Editing an antibody against a Trm112 family protein

The starting design is an antibody Fv whose heavy chain (HC) and light chain (LC) sit on neighbouring patches of a Trm112 family protein from Nitrosarchaeum sp. Every structure and outcome here is computed, and no statement about binding rests on an experiment.

Target sequence: MNKTLIDILACPIDKNHPLELYEIKEKNNVVSEGVLFCPKCSRFYPIIEEIPIMLPDELRNKEQEIEFLTNNKRNLPEKIITMANPWHL

Starting design: VH: EVQLQQSGVELVRAGSSVKMSCKASGYTITDHDMNWVKQRPGQGLEWIGYNWARFDDITYNEKFKGKTTLTVDKSSNTAYMQLRSLTSEDSAVYFCARVDNPYSPAAMDYWGQGTTLTVSS VL: DIQMTQIPSSLSASLGDRVSISCRASQDLYSQLNWYQQKPDGTIKLLIYFASRLYSGVPSRFSGSGSGTDYSLTISNLEQEDIATYFCQQYESSPDTFGGGTKLEIK

A model of the two together, with the target as the first chain:
Amino acid sequence: MNKTLIDILACPIDKNHPLELYEIKEKNNVVSEGVLFCPKCSRFYPIIEEIPIMLPDELRNKEQEIEFLTNNKRNLPEKIITMANPWHL
Amino acid sequence: EVQLQQSGVELVRAGSSVKMSCKASGYTITDHDMNWVKQRPGQGLEWIGYNWARFDDITYNEKFKGKTTLTVDKSSNTAYMQLRSLTSEDSAVYFCARVDNPYSPAAMDYWGQGTTLTVSS
Amino acid sequence: DIQMTQIPSSLSASLGDRVSISCRASQDLYSQLNWYQQKPDGTIKLLIYFASRLYSGVPSRFSGSGSGTDYSLTISNLEQEDIATYFCQQYESSPDTFGGGTKLEIK
């Protein structure tokens, strides 16, 4: 994800802007892995292979995202890992 | 103020076991993963593993998996590392270090003072 | 395991100098690299995390840079207290691995 997209991205559920960006992996000033977090509804949206997964809850893959959180327990804040919507560890 | 206070110098015989402690103060030990690092004299640092008690997550460097047991006692806010079947190769300084989740991701922001282990034949 | 090659192994410099220490990884780290300082008494402190972010309370004369496989720690305006051994650490892949260290001396 190009970091300049944070200036225009909004939560797909409640339209809140700006979102918080938590970088996990960066290469050539591009976020290859991370999280976009909505402070209004506490939803997290993973960034995987440079692509933010900005979808409604019913279109998301819970098993894949729980695995993502498990693999990144050490790389993300508690409000995402243990308390975020739509699911957490 | 976060502090990690490690147990004192250990002199032990080859073939025995030792259990060293790392007492945390200034935070709840289960909220951060506790790492252990080995430093042989004049050598670099070698990561042993961590225990993150909140998630029941104990992860070892494969090189230490049969040598080492990592535990946490929540009531005393203390982490422990047990080393078994000691040899002269285990003579080193052993550090505990917490990871600063989530503010400095996977970074060991506070370190204990180290426990010196000497294994005699 | 990710191999970390740290260069130089030792370094002698004068007060006020600028020095740089290099770490090269056997594969891309995606900025998942930290720098530590070990003082002569054995105490260890975090300096830099996520390749380039300065840890709280660390003097601004310390800086980190790099991406991919090549990373550097730079110390500007060397002071007597900077006598230490410096280590890089990667956490991209388990097990975490450290560079071999750079011993800095002031001449």

Numbering is sequential along each chain, and residues without HC or LC belong to the target. The heavy chain covers a largely helical patch, gathering HC Asp33, Asn35, Tyr50 and Trp52 around Arg74, with HC Phe55 against Lys73, Ile81 and Thr82. The light chain lies along the strand from Glu23 to Lys27, where LC Tyr30 and Phe50 pack among several salt bridges. Each design is compared with the best so far, called the reference, which at first is the starting design.

1. What happens when HC phenylalanine 55 goes to glycine and LC tyrosine 30 to leucine? Prediction: the modelled interaction gets much weaker. LC Leu30 keeps the packing on Lys25 and Lys27 and the backbone hydrogen bond with Glu26. HC Gly55 has no side chain to cover Lys73, Ile81 and Thr82, and the salt bridge from HC Asp33 to Arg74 also goes. The missing HC ring is a plausible cause, though neither edit is isolated.

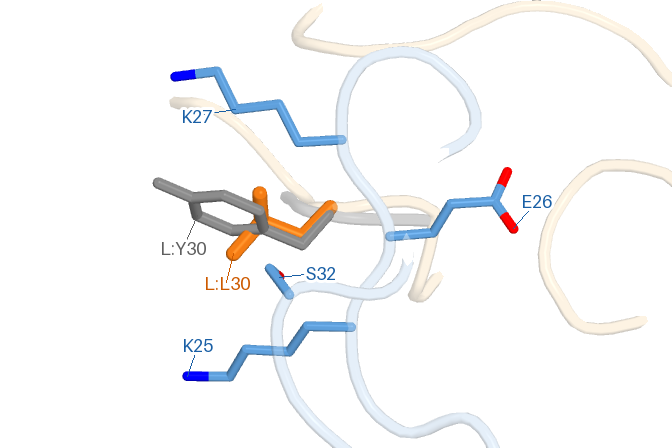
LC tyrosine 30 (old, gray) to leucine (new, orange), with target Lys25, Glu26, Lys27 and Ser32 in blue. Dashes in these pictures mark polar contacts in a single prediction; the description keeps to bonds found in a majority of the models.

2. Does editing HC alanine 106 to glycine, in CDR-H3, matter? Prediction: the design ranks about the same, and the reference stands. Both residues only graze Arg74 and Asn75, so the methyl group seems to contribute little at this stage.

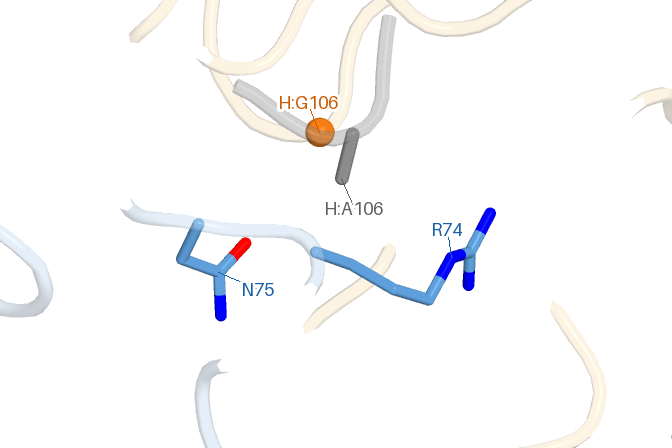
HC alanine 106 to glycine, with target Arg74 and Asn75.

3. How about LC aspartate 96 to serine, in CDR-L3? Prediction: the modelled interaction is essentially unchanged, and the edit is not kept. The aspartate only brushes Arg74 and the serine makes no lasting contact, so there is probably little to lose in this setting.

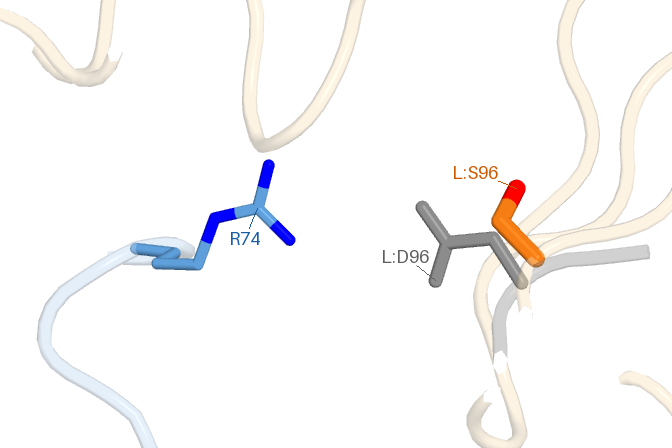
LC aspartate 96 to serine, with target Arg74.

4. What follows from HC aspartate 33 to glutamate together with LC glutamate 92 to asparagine? Prediction: the pair is computed to be favorable and becomes the reference. HC Glu33 keeps the packing and salt bridge on Arg74, while LC Asn92 gives up a salt bridge with Lys25. Nearby, LC Ser31 gains a backbone hydrogen bond with Glu26, and LC Phe50 packs on Lys25. The longer acid may let both chains settle better, but the credit cannot be divided.

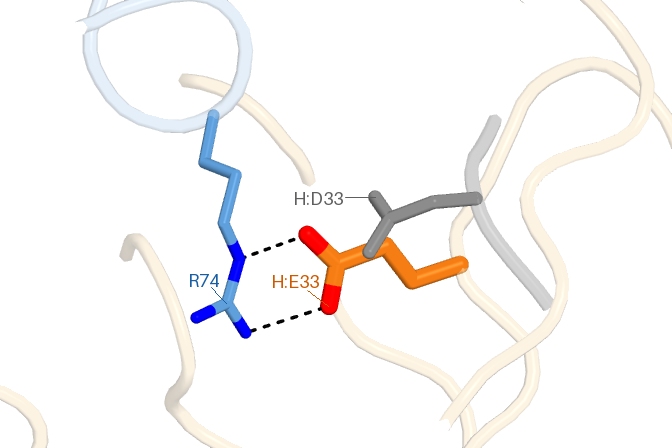
HC aspartate 33 to glutamate, with target Arg74.

5. Suppose LC serine 31 goes to tyrosine and LC tyrosine 91 to serine? Prediction: the design is far less likely to bind, by the model. LC Tyr31 packs on Glu26 but loses the serine's hydrogen bonds to its backbone, and the bonds from LC Ser67 to Asn28 vanish. A ring may be too bulky here. LC Ser91 gives up only a faint contact with Asn75, though it could also matter.

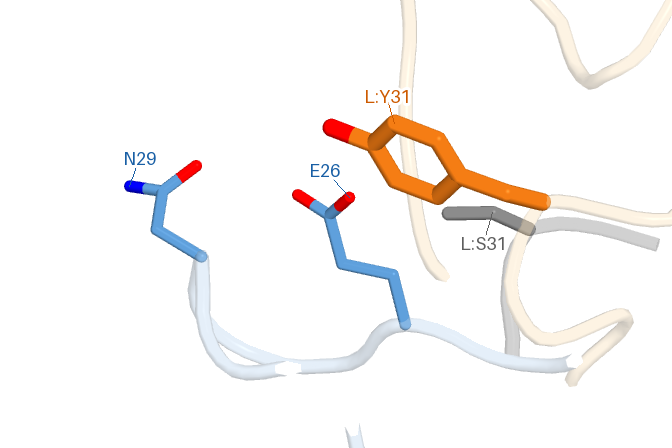
LC serine 31 to tyrosine, with target Glu26 and Asn29.

6. What of HC arginine 54 to glutamine with LC tyrosine 30 to aspartate? Prediction: this design ranks worse. At HC 54, a salt bridge with Glu78 becomes a hydrogen bond. LC Asp30 gains a salt bridge with Lys27 but stops packing on Glu26 and Ser32, and LC Ser31 and Ser67 lose hydrogen bonds to the target. The new charge pair apparently does not cover these losses.

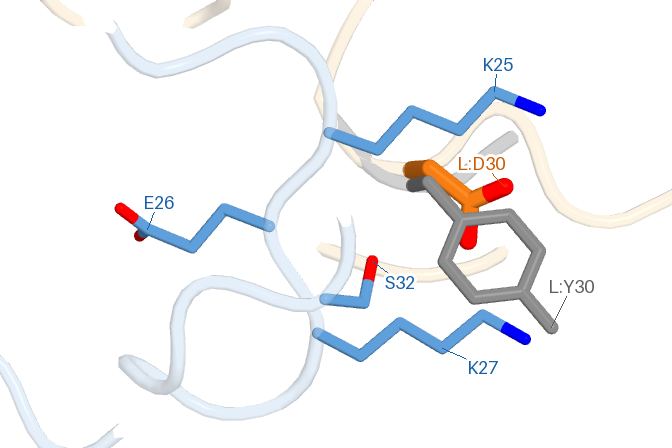
LC tyrosine 30 to aspartate, with target Lys25, Glu26, Lys27 and Ser32.

7. What does HC valine 99 to leucine do in CDR-H3? Prediction: the modelled interaction gets stronger, and this is the new reference. Valine makes no regular contact, whereas the longer leucine reaches Arg74. HC Ala106 now packs there too, while HC Tyr50 ceases to. Arginine has a hydrocarbon stem and a flat head, so a better nonpolar fit around it is the likely explanation.

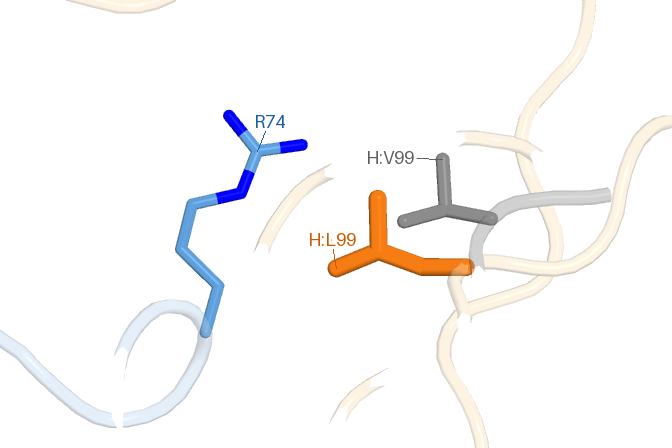
HC valine 99 to leucine, with target Arg74.

8. Next, what if HC aspartate 57 goes to serine and LC asparagine 92 to arginine? Prediction: the pair is computed to be strongly unfavorable. The antibody adopts a different pose, in which HC Ser57 has lost the salt bridge with Lys73 and LC Arg92 has left Lys25 for a backbone hydrogen bond to Asn75. Both edits make the binder more positive near target lysines, which may disfavor the earlier pose.

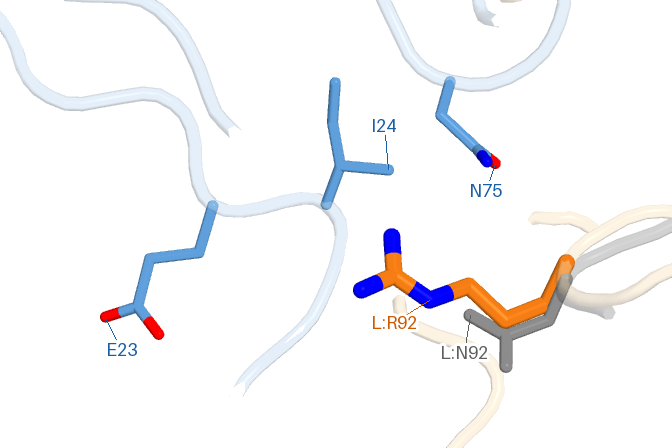
LC asparagine 92 to arginine, with target Glu23, Ile24 and Asn75, the old binder laid onto the new pose.

9. How does the design fare with LC tyrosine 30 to phenylalanine and LC tyrosine 91 to leucine? Prediction: it is less likely to bind, by the model. LC Phe30 keeps the tyrosine's contacts from Lys25 to Lys27, and LC 91 is marginal before and after. CDR-H3 gains some contacts, while HC Ala106 stops packing on Arg74. These changes do not clearly explain the decline.

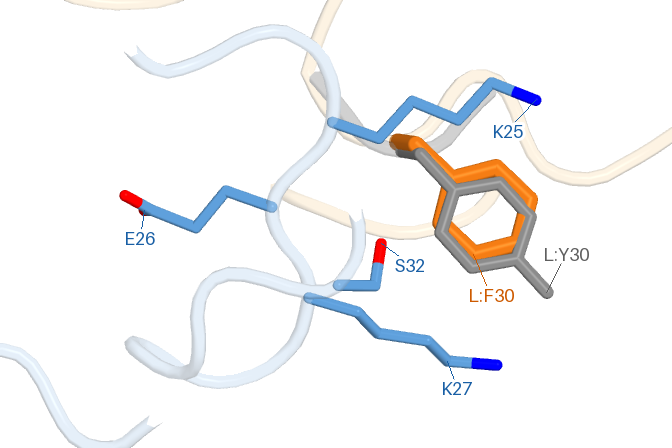
LC tyrosine 30 to phenylalanine, with target Lys25, Glu26, Lys27 and Ser32.

10. What if HC glutamate 33 returns to aspartate while LC tyrosine 30 goes to isoleucine? Prediction: the design ranks far worse. HC Asp33 keeps the salt bridge with Arg74 but no longer packs on it. LC Ile30 packs only on Lys25 and loses the backbone hydrogen bond with Glu26, which leucine, aspartate and phenylalanine all kept. Branching close to the backbone may interfere, although the HC edit could share the cost.

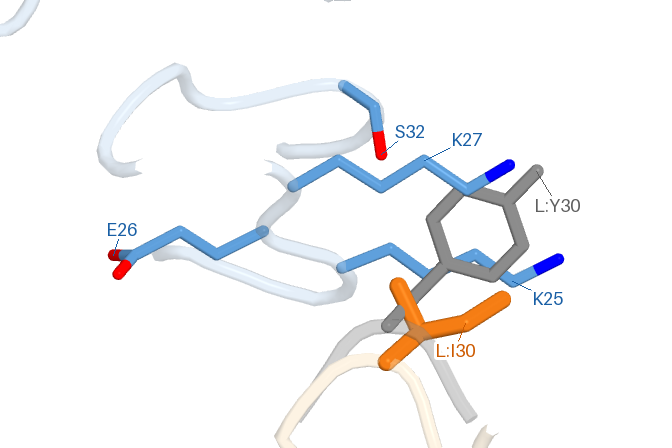
LC tyrosine 30 to isoleucine, with target Lys25, Glu26, Lys27 and Ser32.

11. What comes of LC aspartate 28 to threonine with LC asparagine 92 to aspartate? Prediction: the modelled interaction gets weaker. LC Thr28 cannot keep the salt bridge with Lys27, and LC Asp92 stays at the fringe of Lys25 without forming one. Moving the negative charge seems to give up a useful pairing for no return.

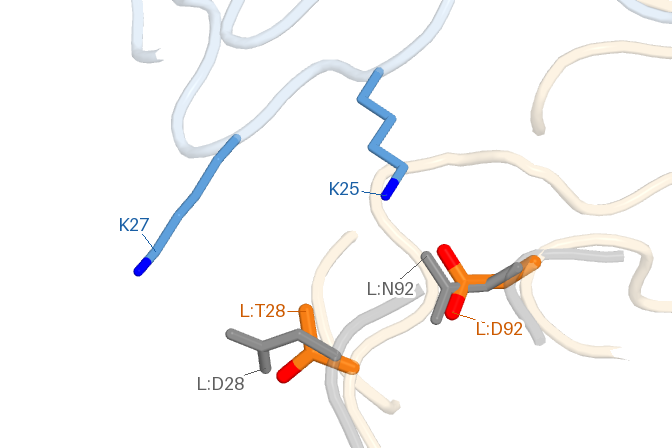
LC aspartate 28 to threonine and LC asparagine 92 to aspartate, with target Lys25 and Lys27.

12. And LC aspartate 28 to proline with LC phenylalanine 50 to isoleucine? Prediction: the edits are computed to be highly unfavorable. The salt bridge with Lys27 is again lost. LC Phe50 spans Glu23 through Glu26, whereas isoleucine packs only on Glu23. A broad ring probably covers this strand better, though proline may also strain CDR-L1.

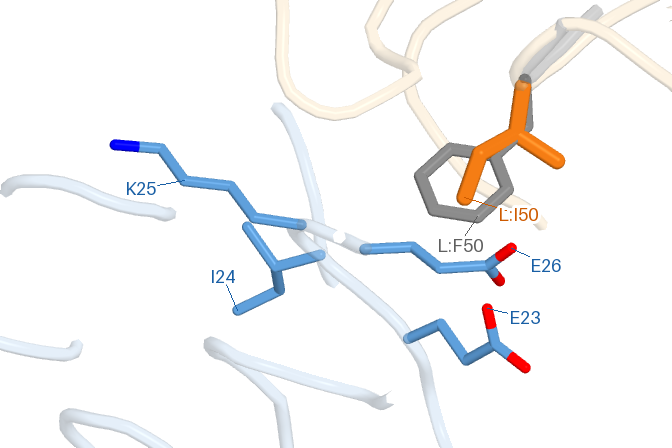
LC phenylalanine 50 to isoleucine, with target Glu23, Ile24, Lys25 and Glu26.

13. Where do LC tyrosine 91 to histidine and LC asparagine 92 to alanine lead? Prediction: binding is much less likely, by the model. The original residues only skim the target, LC Tyr91 at Arg74 and Asn75 and LC Asn92 at Lys25. Yet after the edits, both LC Gln32 and Phe50 stop packing on Lys25. These CDR-L3 positions may act by supporting their neighbours.

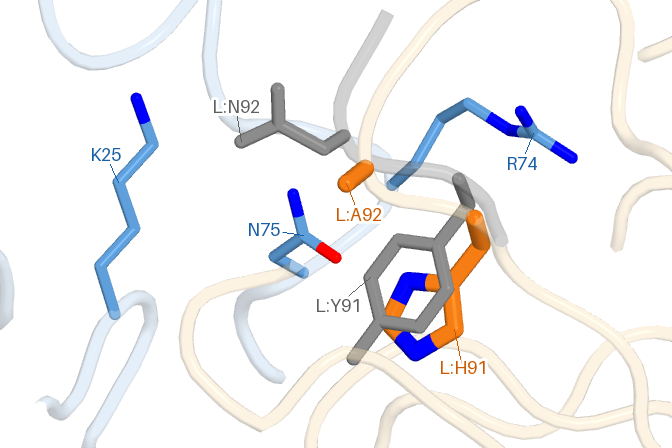
LC tyrosine 91 to histidine and LC asparagine 92 to alanine, with target Lys25, Arg74 and Asn75.

14. Does LC serine 94 to leucine make a difference? Prediction: the design ranks about level with the reference, which stays. Serine has no stable contact and leucine just reaches Arg74, presumably too lightly to count.

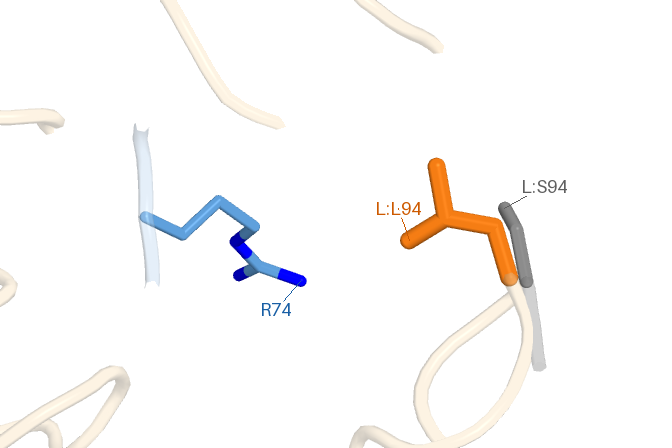
LC serine 94 to leucine, with target Arg74.

15. What about HC alanine 106 to aspartate? Prediction: the modelled interaction gets far weaker. The aspartate forms a salt bridge with Arg74, but the alanine's packing and backbone hydrogen bond with that residue are lost. Since glycine was tolerated earlier, this position seems to suit a small, uncharged residue. Burying an acid may cost more than its salt bridge returns.

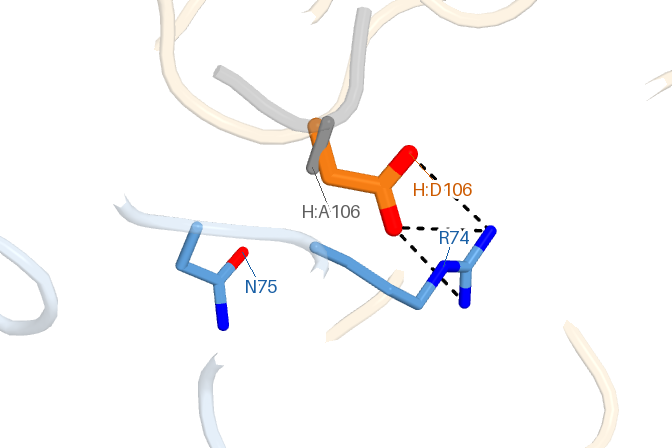
HC alanine 106 to aspartate, with target Arg74 and Asn75.

16. What results from HC asparagine 35 to phenylalanine, in CDR-H1? Prediction: the edit is computed to be unfavorable. The ring packs on Arg74, which the asparagine hardly reaches in the reference, but HC Glu33 loses its salt bridge there. The added bulk likely disturbs that charge pair.

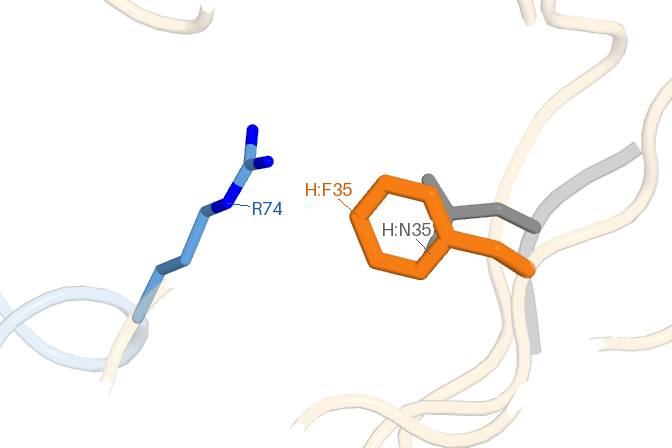
HC asparagine 35 to phenylalanine, with target Arg74.

17. What happens with HC asparagine 101 to proline and HC proline 102 to aspartate? Prediction: the design ranks better and becomes the reference. HC Pro101 trades hydrogen bonds to the backbone of Lys73 and Leu76 for packing on Arg74. HC Asp102 packs on Pro77, which the old proline only grazed, and hydrogen-bonds to the backbone of Glu78, despite their like charges. Shifting the proline may shape CDR-H3 to fit, but neither edit is tested alone.

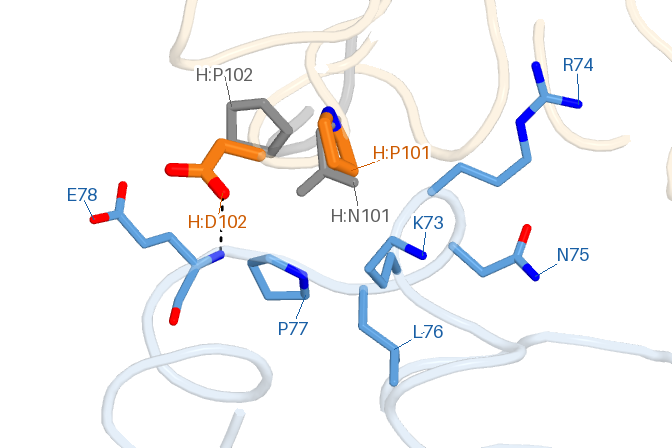
HC asparagine 101 to proline and HC proline 102 to aspartate, with target Lys73, Arg74, Asn75, Leu76, Pro77 and Glu78.

Design 17 is the best overall. It ranks far better than the start and has a confidently predicted interface, carrying HC Glu33, Leu99, Pro101 and Asp102 along with LC Asn92.

Final design: VH: EVQLQQSGVELVRAGSSVKMSCKASGYTITDHEMNWVKQRPGQGLEWIGYNWARFDDITYNEKFKGKTTLTVDKSSNTAYMQLRSLTSEDSAVYFCARLDPDYSPAAMDYWGQGTTLTVSS VL: DIQMTQIPSSLSASLGDRVSISCRASQDLYSQLNWYQQKPDGTIKLLIYFASRLYSGVPSRFSGSGSGTDYSLTISNLEQEDIATYFCQQYNSSPDTFGGGTKLEIK

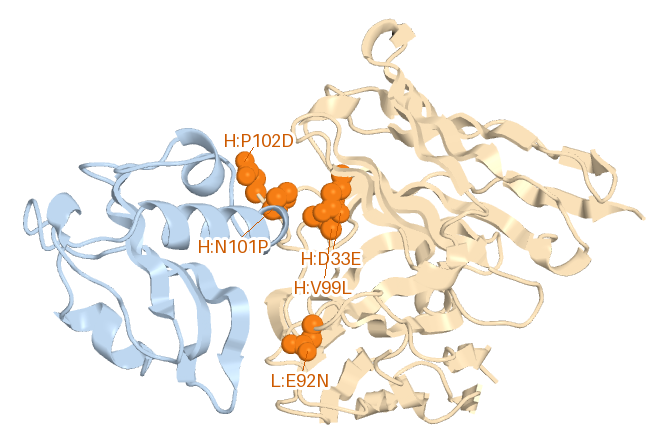
The final complex, with the target pale blue, the binder pale orange and side chains that differ from the start as orange spheres.

What, then, does this target want? The predictions favor enclosing Arg74 with nonpolar groups from HC Trp52, Leu99, Pro101 and Ala106, while HC Glu33 pairs with its charge. LC Asp96 also forms a salt bridge there in the final design, though it was dispensable at the start. Around this centre, they favor keeping an aromatic ring at HC 55, an acid at HC 57 for Lys73, an arginine at HC 54 for Glu78, and a hydrogen-bond acceptor at HC 102 for the Glu78 backbone.

Along the strand, the predictions favor the rings of LC Tyr30 and Phe50, a small polar residue at LC 31, and an acid at LC 28 facing Lys27, with LC Tyr91 and Asn92 alongside. Much of this rests on paired edits, so the individual preferences are tentative. The model argues against bulk at HC 35, an acid at HC 106, and added positive charge near the target's lysines. A new salt bridge or packing contact is no predicted gain in itself if it displaces the fit already there.